The target was a DUF1488 family protein from an unclassified Variovorax.

Target sequence: MAQAIYCFDTATVRFPIYPDGHTRVIAEIGEDPLRDLFGASGGGDSLVAAYVRNAAVIDERALELHRRGARPVLLETQDFALSRPKTPTERFARPGTAVACS

Starting nanobody, numbered sequentially along its chain: EVQLVESGGGVVQPGGSLRLSCVASRIDYSIKLMAWYRQTPGNQRDWLATIFSSGGLTYADSVKGRFTVSRDNAKNTVYLQMNSLRPEDTALYYCRDPILGYWGQGTLVTVSS

A model of the two together, with the target as the first chain:
């Protein structure tokens, strides 16, 4: 189960990715892509639900941004128009550590 | 600049099917992301589905299993296949480019006995 949280201060949903299976990287996705691409229609609960329903697509894109050197990993709408990598990016099992708003 | 043109709307009985098309007007514009919406009078536009540049798809729960999005890059066209139509699917249907913010003019679907 994905561990994600809506952070009011940044207006983003934060979620962990594991580029190598061990290193935990916190990624973020903005409200606009969640509303415009993934159908979020309300406040933070709706935004987190849109992420959870679409975690495979969102995590894959976040991993690609991380691979390309993005720091921080922050997904905006245009990041979903990027070319797909020839080899699908692997998603690893998530440890039980909760995500926090820093 | 770029115009998105929806077509394929019409009147259909409950249980029927329609296929909507969304065509971009400029030869030098290629569809990368496209979302489908619908709107009933007095209400905001409801998101229905998105097709990503990767070919990935996501759907609203209200249409999942009944509507299918596809595209034909050679024709610069995105399709919305609508099956098992219900009277509550009656609406003006729009496509939208979410990066550039372009909307089509809409095509009307009426589901009525």
């Amino acid at each position: 189960m994905a561990q994600a949280i809506y952070c009011f201060d940044t207006a983003t949903v934060r979620f962990p990715i594991y580029p190598d299976g061990h290193t935990r990287v916190i990624a973020e996705i903005g409200e606009d892509p969640l509303r415009d691409l993934f159908g979020a229609s309300g406040g933070g609960d709706s935004l987190v639900a849109a992420y959870v329903r679409n975690a495979a697509v969102i995590d894959e894109r976040a991993l690609e941004l991380h691979r390309r050197g993005a720091r921080p990993v922050l997904l905006e709408t245009q990041d979903f128009a990027l070319s797909r990598p020839k080899t699908p990016t692997e998603r690893f099992a998530r440890p039980g550590t909760a995500v926090a708003c820093s | 600049e770029v115009q998105l043109v929806e077509s394929g709307g019409g009147v259909v009985q409950p249980g029927g099917s329609l296929r909507l098309s969304c065509v971009a007007s400029r030869i030098d514009y290629s569809i990368k992301l496209m979302a489908w919406y619908r709107q009933t009078p007095g209400n905001q536009r409801d998101w229905l589905a998105t097709i990503f540049s990767s070919g990935g798809l996501t759907y609203a729960d209200s249409v999942k299993g009944r509507f299918t999005v596809s595209r034909d890059n050679a024709k610069n066209t995105v399709y919305l296949q609508m099956n098992s139509l219900r009277p509550e699917d009656t609406a003006l249907y729009y496509c939208r480019d979410p990066i550039l913010g372009y909307w089509g003019q809409g095509t009307l679907v009426t589901v009525s006995s």

All structures and binding effects described here, however plausible, were predicted rather than measured.

The first trial changed the binder from T to S at position 58, in CDR2, and from I to L at position 99, in CDR3. The pair ranked higher than the starting design and became the running best. S58 did what threonine had done, resting against target F38 and hydrogen bonding to target N54. L99 kept the contact with target Q78 and also reached T77, perhaps because leucine branches farther from the backbone. This trial alone could not divide the credit.

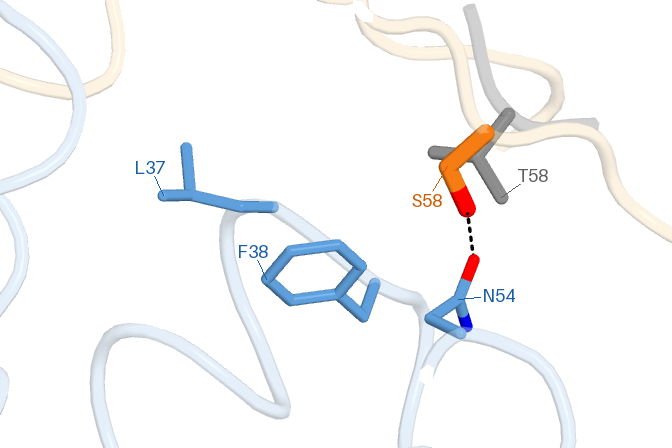
T to S at binder position 58 is shown near target L37, F38 and N54, with the old side chain gray, the new one orange and target residues blue. Only one of the repeated predictions is pictured each time, with dashes for its possible hydrogen bonds; the description keeps to bonds found in a majority of the models.

The second trial combined F to M at position 52 with S to Y at position 58, both in CDR2, and came out far behind in the prediction. F52 had covered a hydrophobic patch formed by target L37, F38, V57 and F80, with S58 alongside. The variant had no reliable placement on the target, so neither the flexible methionine nor the bulky tyrosine could be singled out.

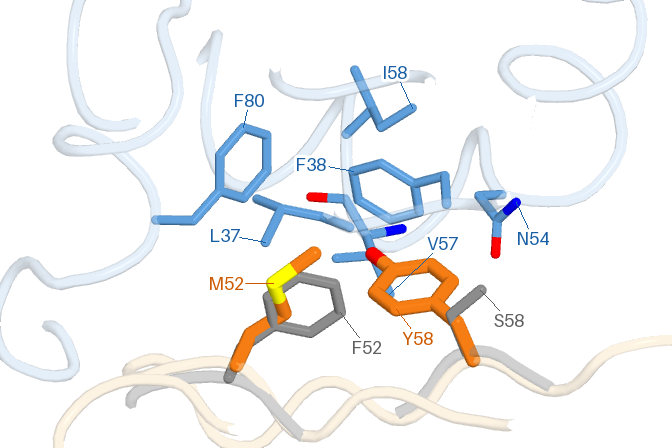
F to M at position 52 and S to Y at position 58 are laid onto the earlier pose, beside target L37, F38, N54, V57, I58 and F80.

A lone substitution, F to W at position 52, ranked far lower than the running best. Tryptophan preserved the aromatic character that phenylalanine had offered the hydrophobic patch, yet no convincing complex emerged. Its larger ring system may have fitted that surface poorly.

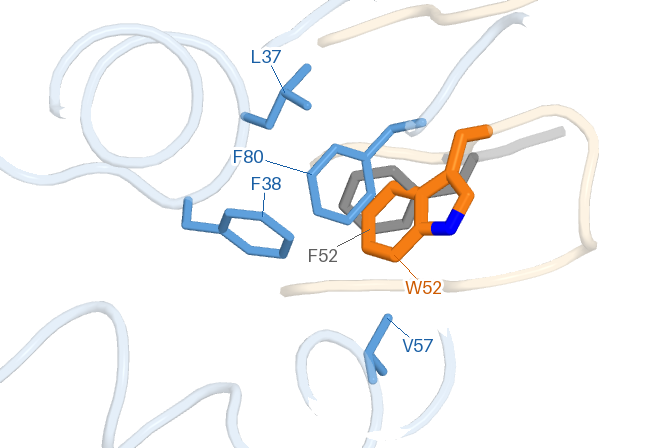
F to W at position 52 is shown with target L37, F38, V57 and F80.

In CDR1, L to E at position 33 was expected to hurt binding greatly. Leucine had lain against target F80 and A81, whereas the glutamate variant could not be positioned with confidence. A carboxylate there would probably have shed water without finding a polar partner in return.

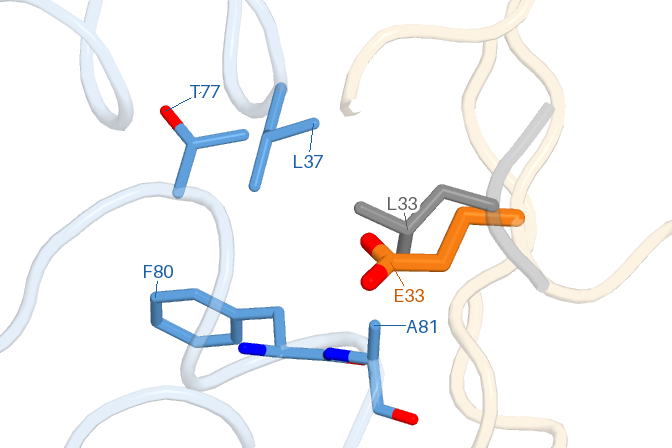
L to E at position 33 is overlaid on the earlier pose, near target L37, T77, F80 and A81.

Next came T to M at position 50, in CDR2, which ranked far lower. Threonine had both touched target L37 and hydrogen bonded to its backbone. The new binding geometry was uncertain, but methionine lacks the hydroxyl for that bond, and its length may have crowded the site.

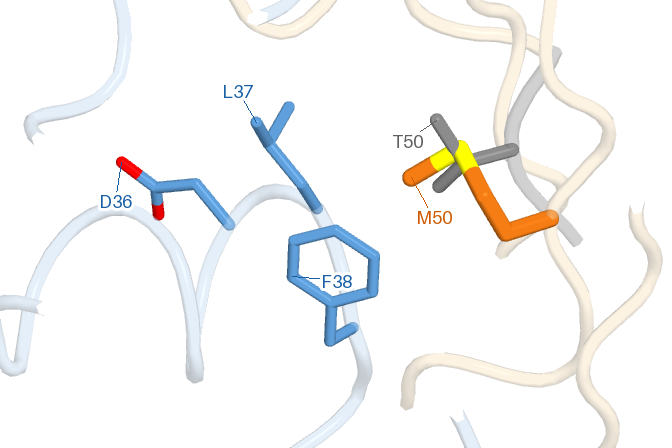
T to M at position 50 appears beside target D36, L37 and F38.

The sixth trial paired F to W at position 52 with S to E at position 54, also in CDR2, and came out behind in the prediction. W52 met target F38, V57 and F80 but lost L37. Binder S54 had only grazed target R84, while E54 lay against target S83, and binder P98 gained contact with target D36. The setback was smaller than with tryptophan alone, suggesting that glutamate partly offset an awkward fit at position 52.

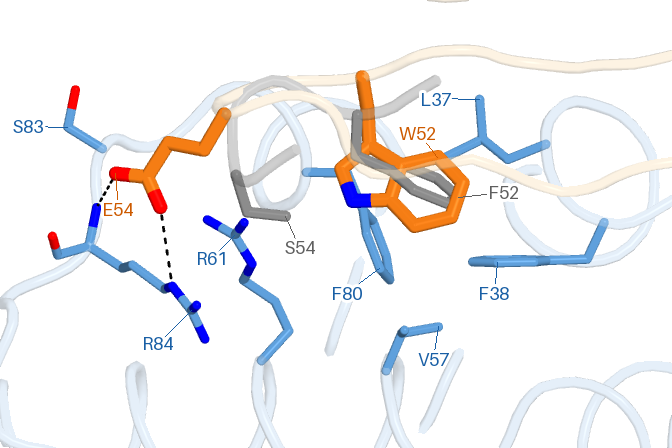
F to W at position 52 and S to E at position 54 are shown among target L37, F38, V57, R61, F80, S83 and R84.

With A to P at position 35, in CDR1, and L to Y at position 99, the design ranked far lower. A35 had just brushed target D36, and L99 had rested on target T77 and Q78. Proline might have disturbed the binder's backbone, or tyrosine might have been too large, but there was no dependable complex from which to judge.

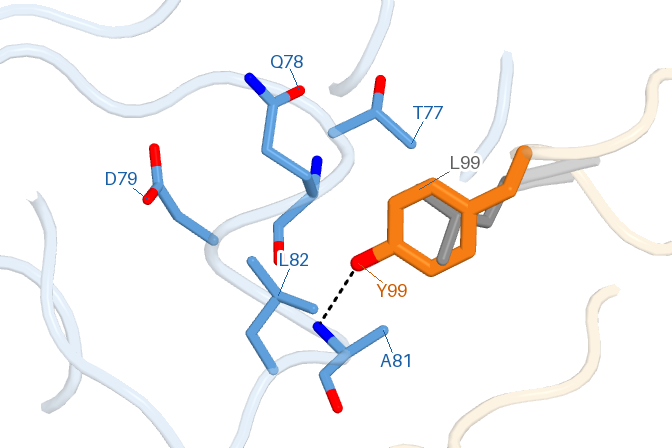
L to Y at position 99 is drawn with target T77, Q78, D79, A81 and L82.

Reverting S to T at position 58 left the ranking about level, and serine was retained. Both residues touched target F38 and hydrogen bonded to target N54. Since the reversion cost nothing evident, the first trial's gain probably came from leucine at position 99.

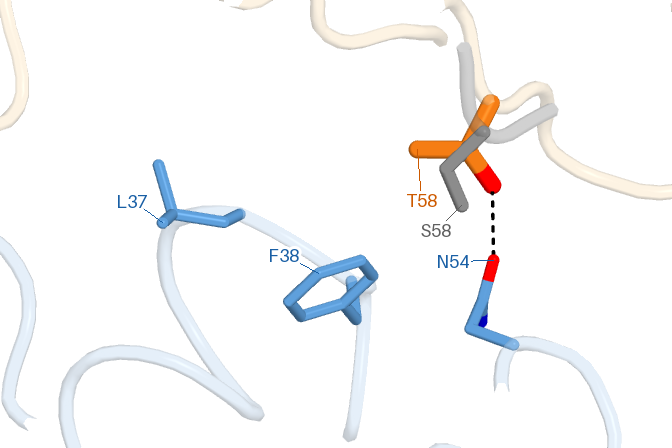
S to T at position 58 is shown with target L37, F38 and N54.

The ninth trial, S to V at position 58, also came out about even and was not carried forward. Valine kept the contact with target F38 but could not hydrogen bond to target N54. That bond therefore seemed dispensable, or at least replaceable by a little more nonpolar surface.

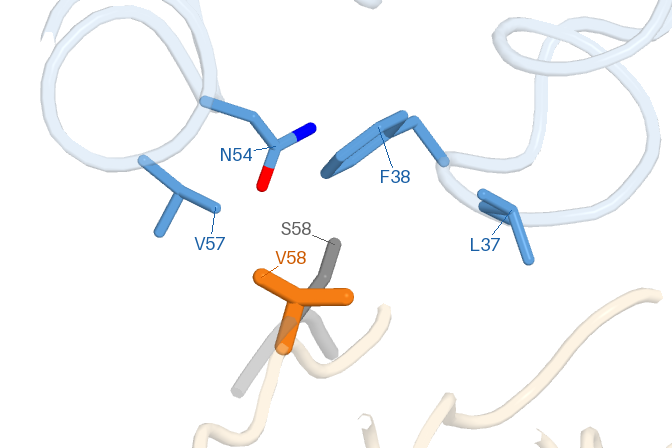
S to V at position 58 appears near target L37, F38, N54 and V57.

In CDR3, R to E at position 96 was expected to hurt severely. Arginine had formed a salt bridge with target D36, and the variant found no well-defined position on the target. The likely cause was that reversing the charge turned an attraction into a repulsion between carboxylates.

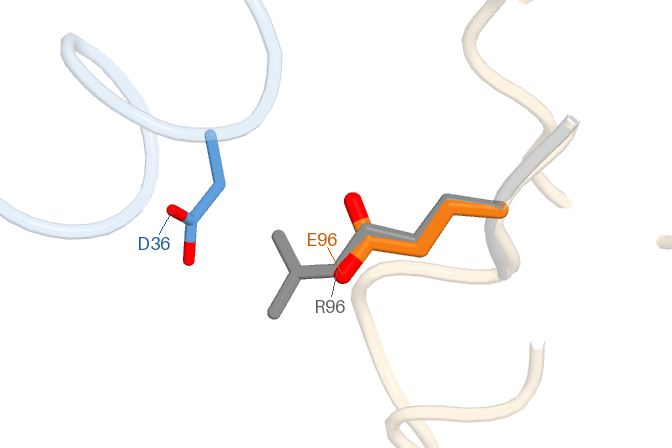
R to E at position 96 is laid onto the earlier pose beside target D36.

The substitution of K to W at position 32, in CDR1, ranked lower. Tryptophan preserved lysine's contact with target A81 and added target S83, so the contacts did not explain the decline. Touching more of the target did not guarantee a better prediction.

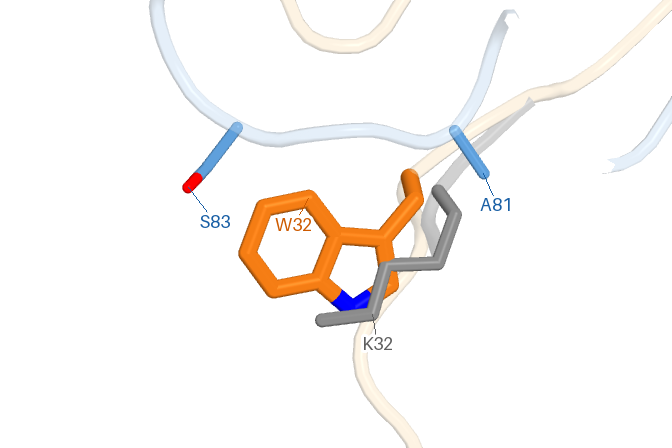
K to W at position 32 is shown with target A81 and S83.

The twelfth trial, S to G at position 53 in CDR2, came out ahead in the prediction and became the running best. Serine had leaned on target A81 and hydrogen bonded to the backbone of target F80, A81 and L82. Glycine bonded to F80 backbone to backbone, while neighboring binder S54 gained a similar bond to target L82 and a contact with target R84. Removing the side chain plausibly let the loop settle so that the main chains paired directly.

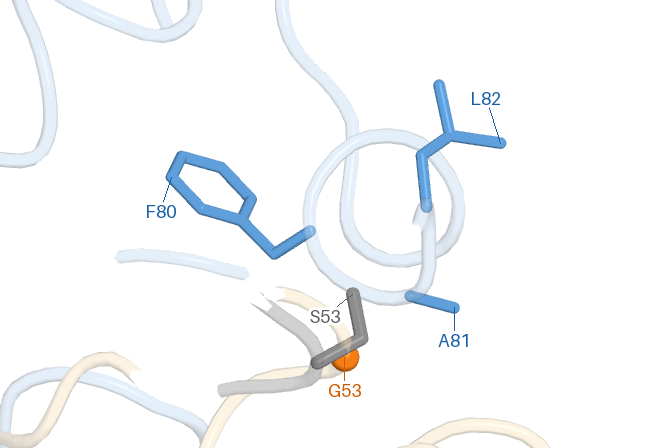
S to G at position 53 is drawn beside target F80, A81 and L82.

On that background, F to L at position 52 was expected to help, and it joined the running best. Leucine touched the same target residues as phenylalanine, namely L37, F38, V57 and F80, so the contacts alone gave no reason for the gain. Taken with the tryptophan trials, the result suggested that the patch favored a compact hydrophobic group and had no need of an aromatic ring.

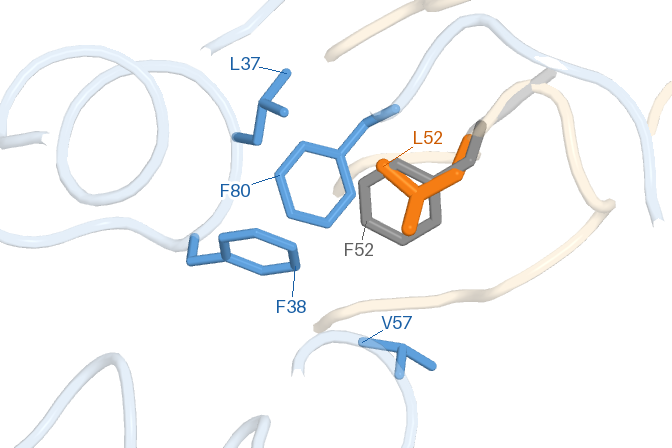
F to L at position 52 is shown against target L37, F38, V57 and F80.

Changing L to R at position 33 put the design far behind in the prediction. Leucine's packing against target F80 and A81 gave way to an unresolved interface. Side chains of either charge had now fared badly here, which pointed to a need for nonpolar character.

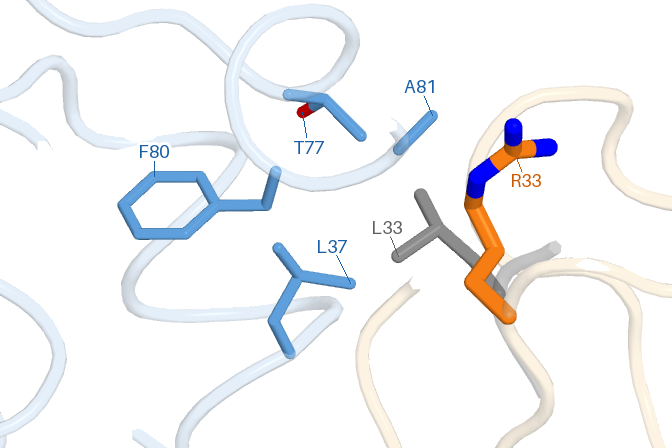
L to R at position 33 is overlaid on the earlier pose, with target L37, T77, F80 and A81.

The fifteenth trial, S to D at position 54, ranked about the same as the running best and was not adopted. Aspartate kept the main-chain bond to target L82 and the packing against R84, and it added a salt bridge to target R61. However, the backbone hydrogen bond to target R84 disappeared, and binder L52 lost contact with target V57. These gains and losses may have cancelled.

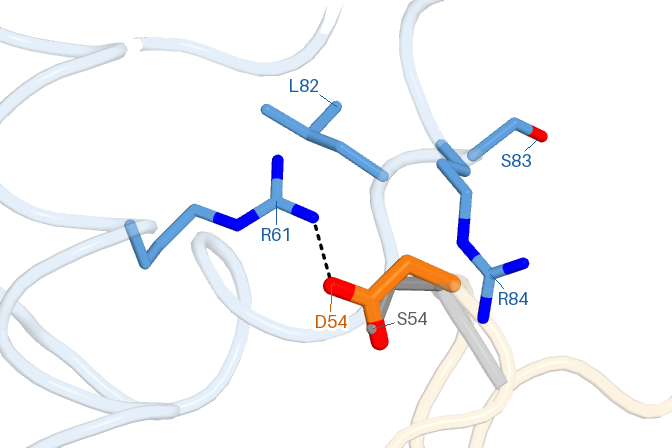
S to D at position 54 appears with target R61, L82, S83 and R84.

Together, G to L at position 55, in CDR2, and L to D at position 99 ranked far lower. Glycine had scarcely reached target R84, whereas L55 lay against both R84 and F80. D99 still met target T77 and Q78, and binder P98 picked up target D36, but binder G53 lost its main-chain bond to target F80. Leucine may have displaced the CDR2 loop, or aspartate may have suited a packing role poorly, and the trial did not separate these effects.

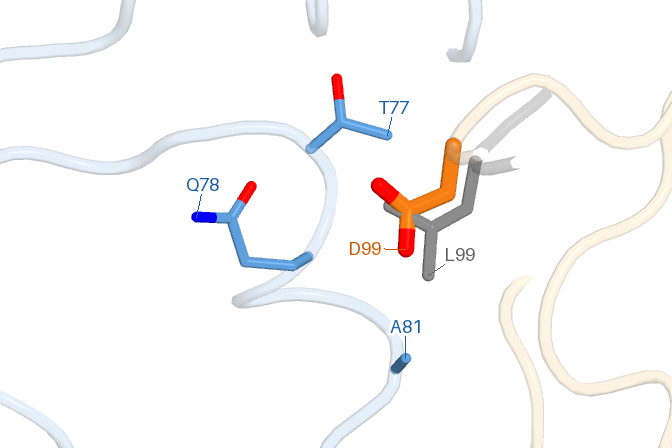
L to D at position 99 is shown near target T77, Q78 and A81.

The substitution of G to N at position 55 was expected to make little difference, and glycine stayed. The faint contact with target R84 was replaced by no consistent contact at all, suggesting that a modest polar side chain could sit harmlessly in solvent.

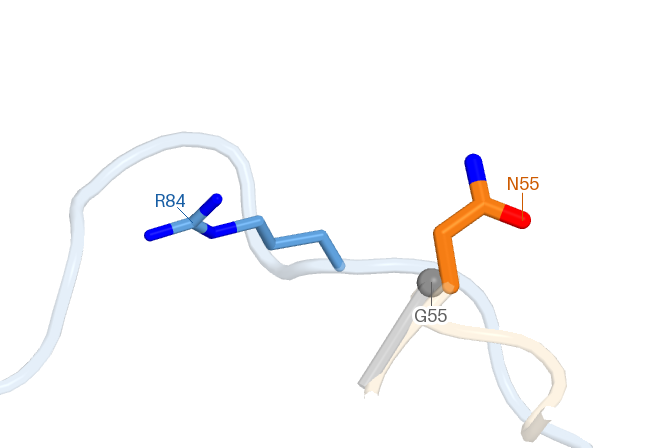
G to N at position 55 is drawn with target R84.

The best design overall was the one from the thirteenth trial, carrying F to L at position 52, S to G at position 53, T to S at position 58 and I to L at position 99. It ranked far higher than the starting nanobody, and its interface was predicted with confidence.

Final sequence: EVQLVESGGGVVQPGGSLRLSCVASRIDYSIKLMAWYRQTPGNQRDWLATILGSGGLSYADSVKGRFTVSRDNAKNTVYLQMNSLRPEDTALYYCRDPLLGYWGQGTLVTVSS

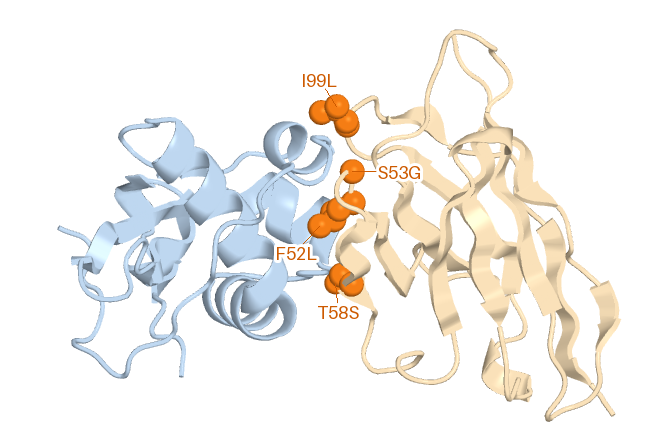
The whole final complex is shown with the target pale blue, the binder pale orange and the side chains that differ from the start as orange spheres.

Against this target, the predictions favored compact nonpolar side chains on the hydrophobic surface, with binder L52 covering target L37, F38, V57 and F80, and binder L33 meeting target F80 and A81. Leucine was also preferred at binder position 99, against target T77 and Q78. Framework W47 and CDR3 P98 of the binder added packing around target L37, though neither was varied.

Around that core, the favored binder had arginine at position 96 to pair with target D36, threonine at 50 to bond to the backbone of target L37, and glycine at 53, which appeared to let CDR2 pair with the backbone of target F80 and L82. There was more freedom at binder position 58, which accepted serine, threonine or valine, at 54, which accepted serine or aspartate, and at 55, which accepted glycine or asparagine. The predictions argued against a charge at binder position 33, an acid at 96, methionine at 50 and tryptophan at 32 or 52. Overall, they favored close fit and intact backbone pairing over added bulk.